Student: The target is the putative mRNA interferase YoeB from Bacteroidota: MDIIYYDEALADIEFWKKSGNKTIQKKIQQLIIAILKDPYEGIGKPEPLKHDLSSLWSRRINREHRIIYQILNDALHIHSLRGHYK

The starting nanobody, numbered sequentially along its chain, is: QVQLVESGGGSVQAGGSLRLSCAASGYGFIGYNIGWFRQAPGKEREGVAALYTILGIPYYADSVKGRFTVSLDNAKNTVYLQMNSLKPEDTALYYCAAVNIDVDDLLEPENMDYWGQGTQVTVSA

Predicted starting complex, target first:
Amino acid sequence: MDIIYYDEALADIEFWKKSGNKTIQKKIQQLIIAILKDPYEGIGKPEPLKHDLSSLWSRRINREHRIIYQILNDALHIHSLRGHYK
Amino acid sequence: QVQLVESGGGSVQAGGSLRLSCAASGYGFIGYNIGWFRQAPGKEREGVAALYTILGIPYYADSVKGRFTVSLDNAKNTVYLQMNSLKPEDTALYYCAAVNIDVDDLLEPENMDYWGQGTQVTVSA
Repeated sequence: MDIIYYDEALADIEFWKKSGNKTIQKKIQQLIIAILKDPYEGIGKPEPLKHDLSSLWSRRINREHRIIYQILNDALHIHSLRGHYK
Repeated sequence: QVQLVESGGGSVQAGGSLRLSCAASGYGFIGYNIGWFRQAPGKEREGVAALYTILGIPYYADSVKGRFTVSLDNAKNTVYLQMNSLKPEDTALYYCAAVNIDVDDLLEPENMDYWGQGTQVTVSA
């Protein structure tokens, strides 16, 4: 399954690179691997977002940050890797 | 398991550039972090550059920052080490290595599980 990073997610990756926070970098990678195995169950408390944002899902990086993602056309689309989505 | 094959080594004069390649067999680099290491004669193997492969986040030894760049081509299952502004002290046998994605401290040789055979880089004054 291919992974597509949207512009916000690319900016978040740059933020995490500059931060030097290896713990969060490692956690994000573990979550992405878990999504690839099963998009809807697993670590990080996967939850669908409200239905006016239908098909988007969330997994927790930590208390402050989430991964926002969706599966479209057999690819993993990553919308963001930082902050709290609405 | 992953099998790794390095290539692109050779001889170059100081100030020159080389690009090393590390090709992965099988499922490629999925589930692995990658490191580049080097060993000069009479010295211990040392970490040079590393890549957290899912996010493409690189990490570099201080001695090579600004001169070396690591990158990944997922379509070719190949990691590259672009080495610019080479110095005689960069002369070494260069290895790529892989470890499960949950391992940190990617510049430490003892943390790596799988190793390539190495490719020689020689930089003359």

Tutor: All structures and effects on binding here are computed predictions, not laboratory measurements.

Student: The first step mutates the binder at I54M and P58Y. Does that weaken or strengthen binding?

Tutor: It greatly weakens predicted binding. In CDR2, Ile54 rests against target Gln29, Ile32 and Ile33, with backbone hydrogen bonds to target Tyr5 and Gln29, while Pro58 only grazes target Lys17. The variant has no reliable bound arrangement, and neither mutation can be blamed alone. The start remains the running best.

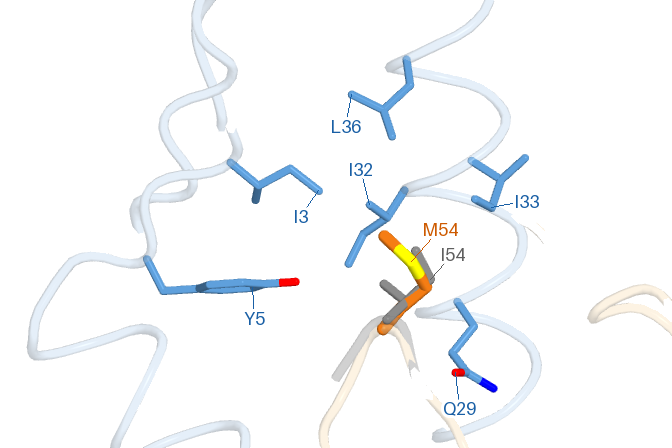
I54M near target Tyr5, Gln29, Ile32 and Ile33, with the old side chain gray, the new one orange and target residues blue. Dashes in these pictures mark polar contacts in a single prediction; the text goes by what most predictions agree on, which may be fewer bonds.

Student: Should P58D with D104T be avoided?

Tutor: No, the pair boosts predicted binding and joins the running best. Asp58 makes a salt bridge and a backbone hydrogen bond with target Lys17. In CDR3, Thr104 settles against target Lys22 and Lys26, which Asp104 hardly reaches. Binder Tyr52 and Leu55 also gain contact with target Gln25.

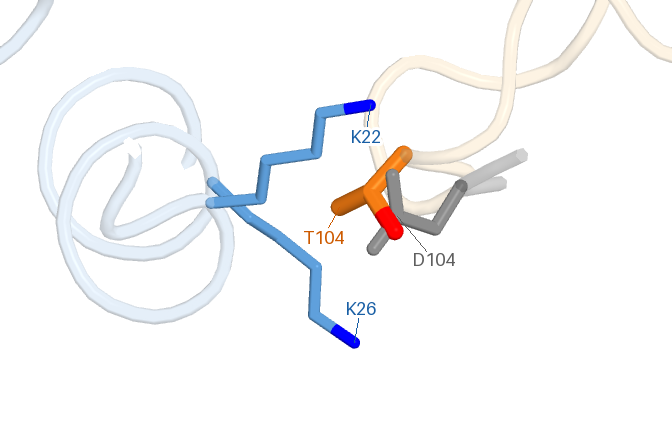
D104T beside target Lys22 and Lys26.

Student: Does T104I help, hurt or make no difference?

Tutor: It hurts badly in the prediction, so Thr104 stays. Ile104 keeps target Lys26 but trades Lys22 for Gln29 and Gln30. Despite new salt bridges elsewhere, CDR2 loses packing on target Gln25 and a backbone hydrogen bond to Gln29. A hydrophobic side chain here may draw the binder into a poorer position.

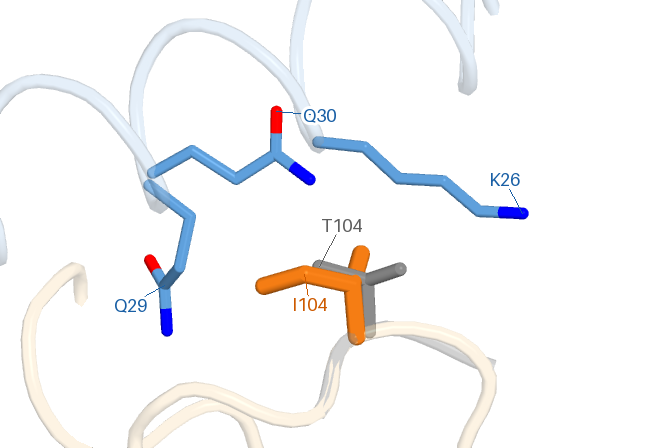
T104I near target Lys26, Gln29 and Gln30, with the old binder laid onto the new pose.

Student: What do T104E and P109V mean for target engagement?

Tutor: Stronger engagement is predicted, and both are carried forward. Glu104 keeps the packing against target Lys22 and Lys26 and adds a salt bridge to the latter. Binder position 109 in CDR3 has no lasting target contact either way, so the charge pairing is a plausible explanation, though this step doesn't isolate it.

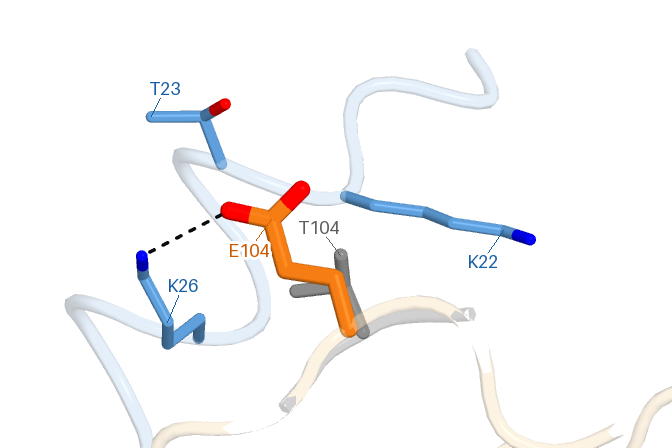
T104E beside target Lys22, Thr23 and Lys26.

Student: Which way does affinity move with G31S and T53V?

Tutor: Predicted affinity stays about level, and neither is kept. Before and after, binder position 31 in CDR1 only brushes target Ile33, and position 53 in CDR2 only brushes target Gln29. Elsewhere, gains at target Thr23 and Gln30 may offset lost hydrogen bonds to Gln29.

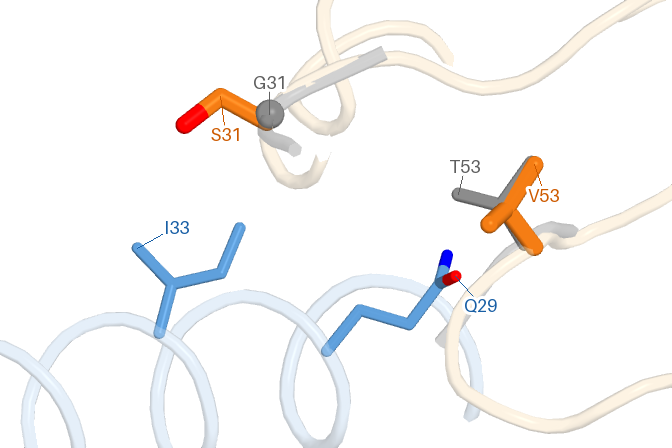
G31S and T53V near target Gln29 and Ile33.

Student: Is I54Y with L55S deleterious to binding?

Tutor: Yes, severely so in the prediction, and both are dropped. Binder Leu55 normally nestles among target Ile13, Gln25, Ile28 and Gln29, next to the patch that binder Ile54 covers. No convincing complex emerges. Tyrosine may be too bulky for this helical surface, or serine too small and polar.

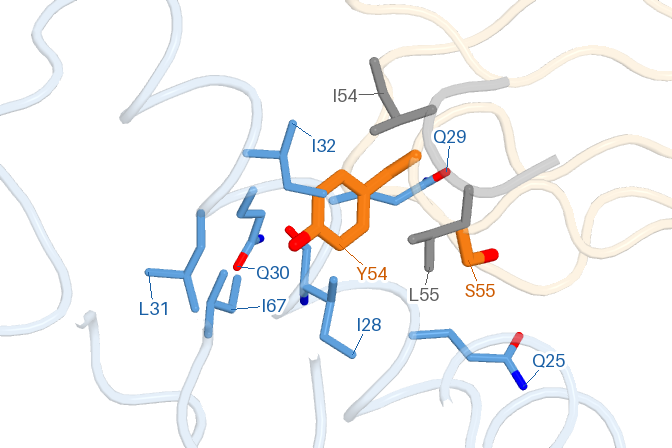
I54Y and L55S laid onto the earlier pose, near target Gln25, Ile28, Gln29 and Ile32.

Student: Does E104I weaken or strengthen binding?

Tutor: It sharply weakens modelled binding, so Glu104 stays. Isoleucine touches target Lys26 and Gln30 but gives up glutamate's salt bridge and its contact with target Lys22. Hydrogen bonds from binder Asn33 and Ile54 to target Gln29 also disappear. As before, this lysine-rich patch seems to prefer a polar partner.

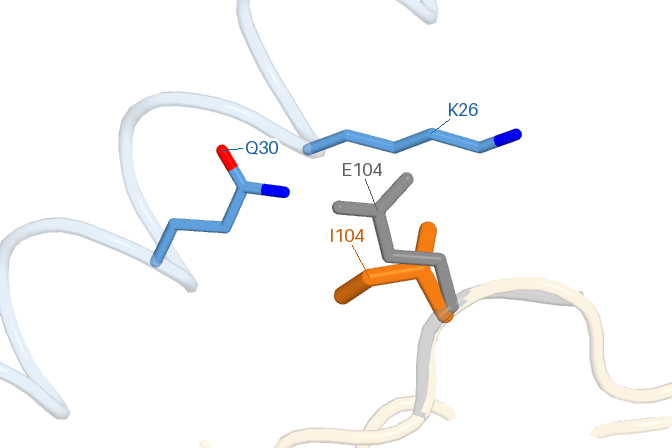
E104I near target Lys26 and Gln30, with the old binder laid onto the new pose.

Student: Should the reversion D58P be avoided?

Tutor: Yes, predicted binding drops steeply, and Asp58 is retained. Proline loses the salt bridge to target Lys17 and offers no stable contact in return, while binder Tyr52 and Leu55 come away from target Gln25. This single mutation shows that Asp58 matters in its own right, probably through its charge.

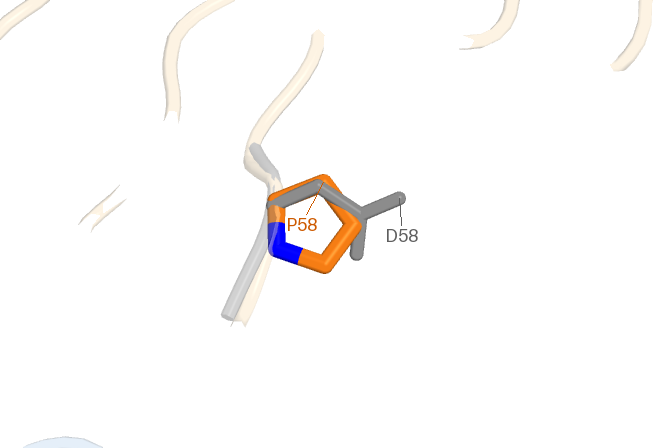
D58P with the old binder laid onto the new pose and no target residue close enough to draw.

Student: How would you rate Y52R: helpful, harmful or neutral?

Tutor: Helpful, by the prediction, and it enters the running best. In CDR2, Arg52 preserves tyrosine's packing against target Gln25 and Gln29 and adds a hydrogen bond to Gln25. A long, flexible hydrogen bond donor plausibly suits these amides. Binder Ile101 also gains contact with target Gln30, and binder Glu104 a hydrogen bond to target Thr23.

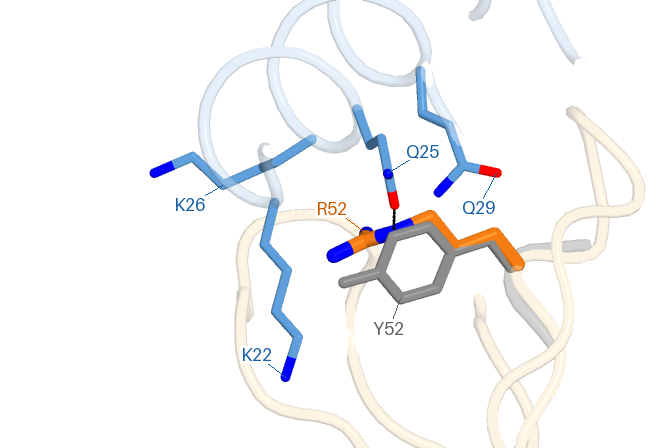
Y52R among target Lys22, Gln25, Lys26 and Gln29.

Student: What consequence do you expect from E104D?

Tutor: Weaker engagement is expected, so Glu104 remains. Aspartate still forms the salt bridge with target Lys26, but loses contact with target Lys22 and Thr23, including the hydrogen bond. With the same charge and one less methylene, it suggests that reach matters too.

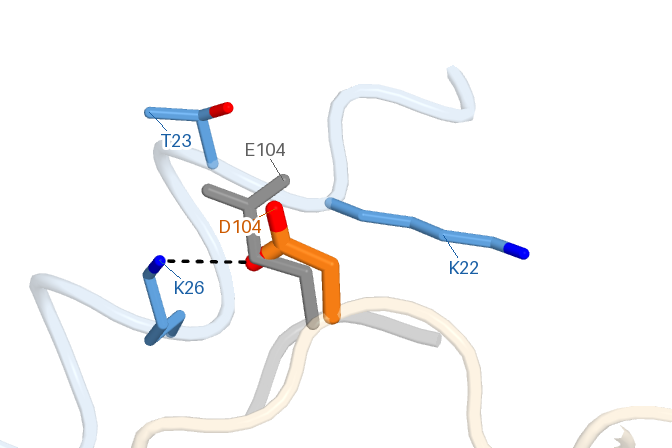
E104D beside target Lys22, Thr23 and Lys26.

Student: Where does affinity go with I54G and D105G?

Tutor: Far downward in the prediction, leaving the running best unchanged. The glycines remove both Ile54's side chain, which covers target Ile32 and Ile33, and the salt bridge from CDR3's Asp105 to target Lys22. The binder can't be placed reliably, and either loss, or looser loops, could be responsible.

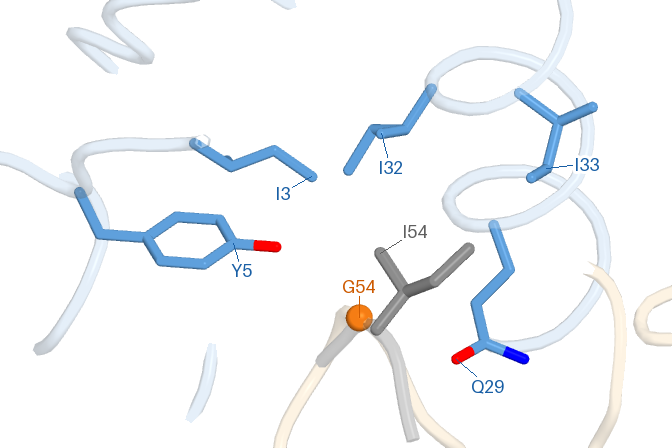
I54G laid onto the earlier pose, near target Tyr5, Gln29, Ile32 and Ile33.

Student: Are I54S and Y59F deleterious together?

Tutor: Yes, the predicted loss is large, and neither is kept. Serine puts a small polar group where binder Ile54 meets the target's isoleucines. CDR2's Tyr59 leans on target Lys22 and hydrogen bonds to Gln25, and phenylalanine lacks its hydroxyl. Either could matter, but there is no trustworthy pose to inspect.

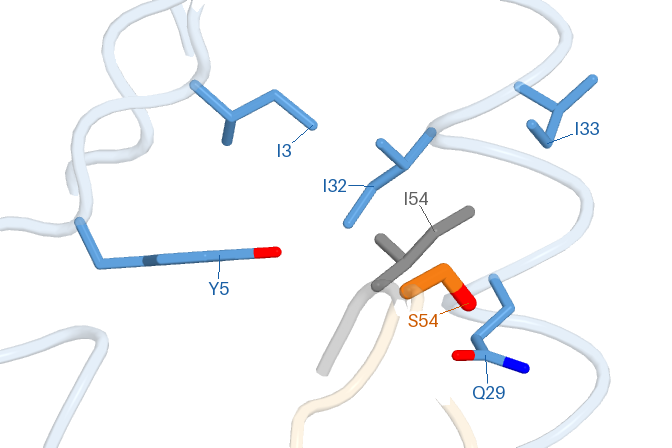
I54S laid onto the earlier pose, near target Tyr5, Gln29, Ile32 and Ile33.

Student: Do R52N and L55Q strengthen binding or weaken it?

Tutor: They weaken computed binding greatly and are discarded. Asparagine may be too short to replace Arg52's hydrogen bond to target Gln25, and glutamine brings an amide to where Leu55 meets target Ile13 and Ile28. With no dependable complex, both explanations are inferences.

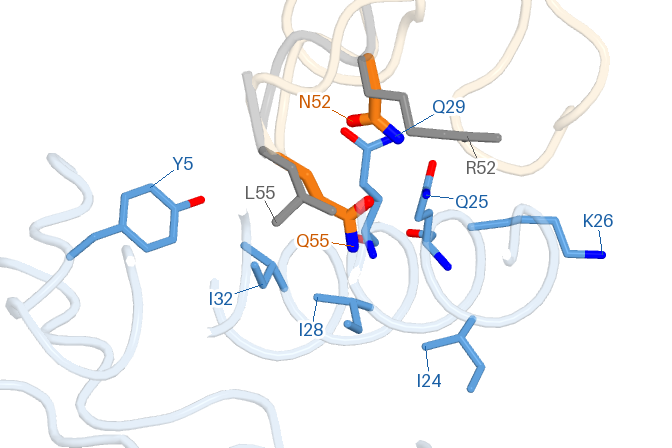
R52N and L55Q laid onto the earlier pose, near target Gln25, Ile28 and Gln29.

Student: Should R52D with L55D be avoided?

Tutor: Yes, predicted binding falls heavily, so Arg52 and Leu55 stay. The variant finds no clear binding position. Burying a charge against target Ile13 and Ile28 would probably be costly, and Asp52 lacks arginine's reach and donor groups for target Gln25.

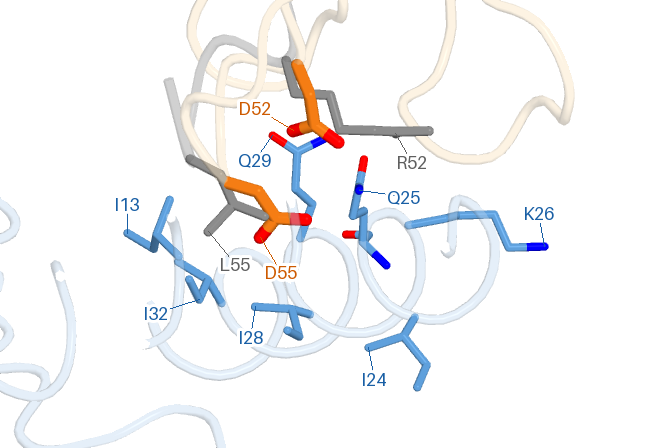
R52D and L55D laid onto the earlier pose, near target Ile13, Gln25, Ile28 and Gln29.

Student: Do R52W and I101V help, hurt or leave things level?

Tutor: They hurt modelled binding and aren't adopted. Trp52 spreads across target Lys22, Gln25, Lys26 and Gln29 but loses the hydrogen bond to Gln25. In CDR3, Ile101 touches target Gln29, Gln30 and Ile33, whereas the shorter valine reaches only Ile33. Tryptophan's wider contact apparently doesn't cover the combined losses.

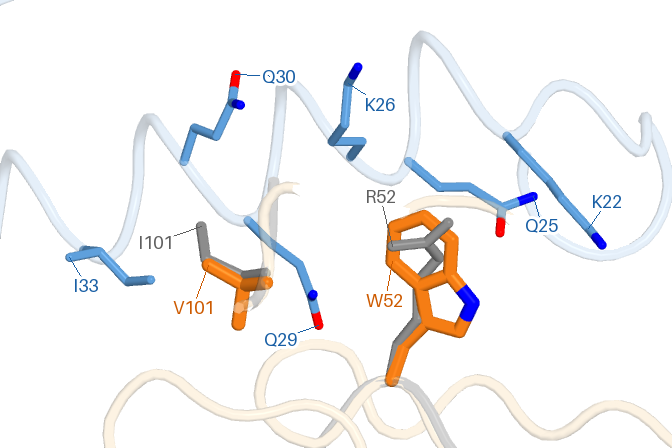
R52W and I101V near target Lys22, Gln25, Lys26, Gln29, Gln30 and Ile33.

Student: What is the outlook for engagement with R52S and Y59K?

Tutor: Much weaker engagement is predicted, and the running best stands. Binder Arg52 and Tyr59 both hydrogen bond to target Gln25, so two of its partners change at once. Serine may fall short, and Lys59 may be repelled by target Lys22, but the pose is too uncertain to tell.

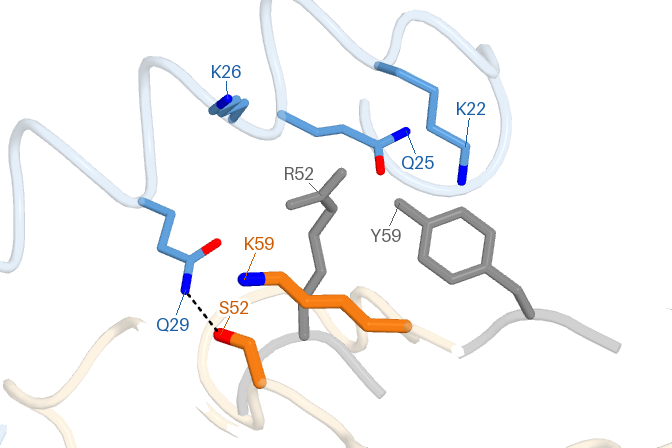
R52S and Y59K near target Lys22, Gln25, Lys26 and Gln29.

Student: In which direction do L55F and D102L move affinity?

Tutor: Steeply downward, as computed, so neither is carried forward. Phenylalanine is hydrophobic but may crowd Leu55's site by target Ile13 and Ile28. In CDR3, leucine's side chain can't reproduce Asp102's hydrogen bond to target Gln30. No credible complex forms, and the two effects can't be separated.

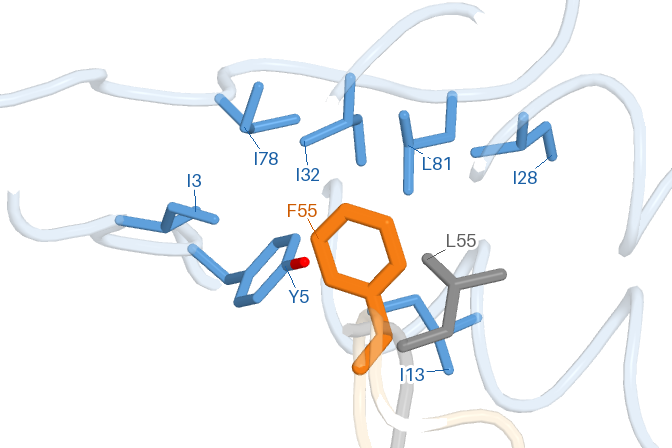
L55F laid onto the earlier pose, near target Tyr5, Ile13, Ile28 and Ile32.

Student: Which design is best overall?

Tutor: The one carrying Y52R, P58D, D104E and P109V. It is predicted to bind far better than the start, with a confidently modelled interface: QVQLVESGGGSVQAGGSLRLSCAASGYGFIGYNIGWFRQAPGKEREGVAALRTILGIDYYADSVKGRFTVSLDNAKNTVYLQMNSLKPEDTALYYCAAVNIDVEDLLEVENMDYWGQGTQVTVSA

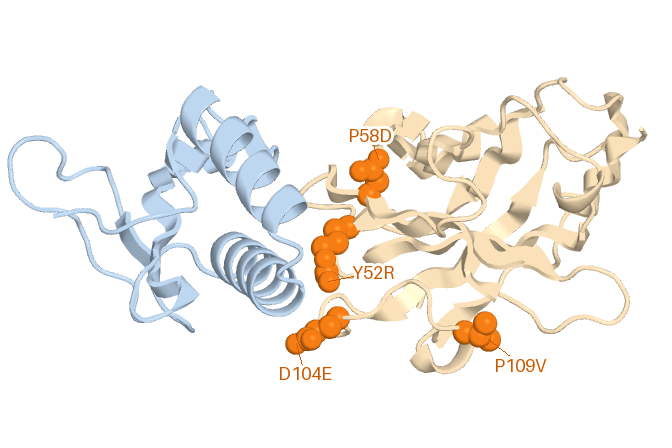
The final complex, with the target pale blue, the binder pale orange and side chains that differ from the start as orange spheres.

Student: So what does this target want from a binder?

Tutor: The predictions favor aliphatic side chains against its helices: binder Ile54 on target Ile32 and Ile33, and binder Leu55 on target Ile13 and Ile28, supported by binder Ile57 and Ile101. Around them, they favor hydrogen bonds to the target's glutamines, from binder Arg52 and Tyr59 to Gln25, Asn33 to Gln29, and Asp102 to Gln30. They also favor binder acids facing target lysines: Asp58 with Lys17, Asp105 with Lys22, and Glu104 with Lys26.

Single mutations support arginine at binder position 52, and argue against proline at 58 and against isoleucine or the shorter aspartate at 104. The predictions also favor leaving Ile54 and Leu55 alone, since every variant replacing either fares far worse, though each of those carries two mutations.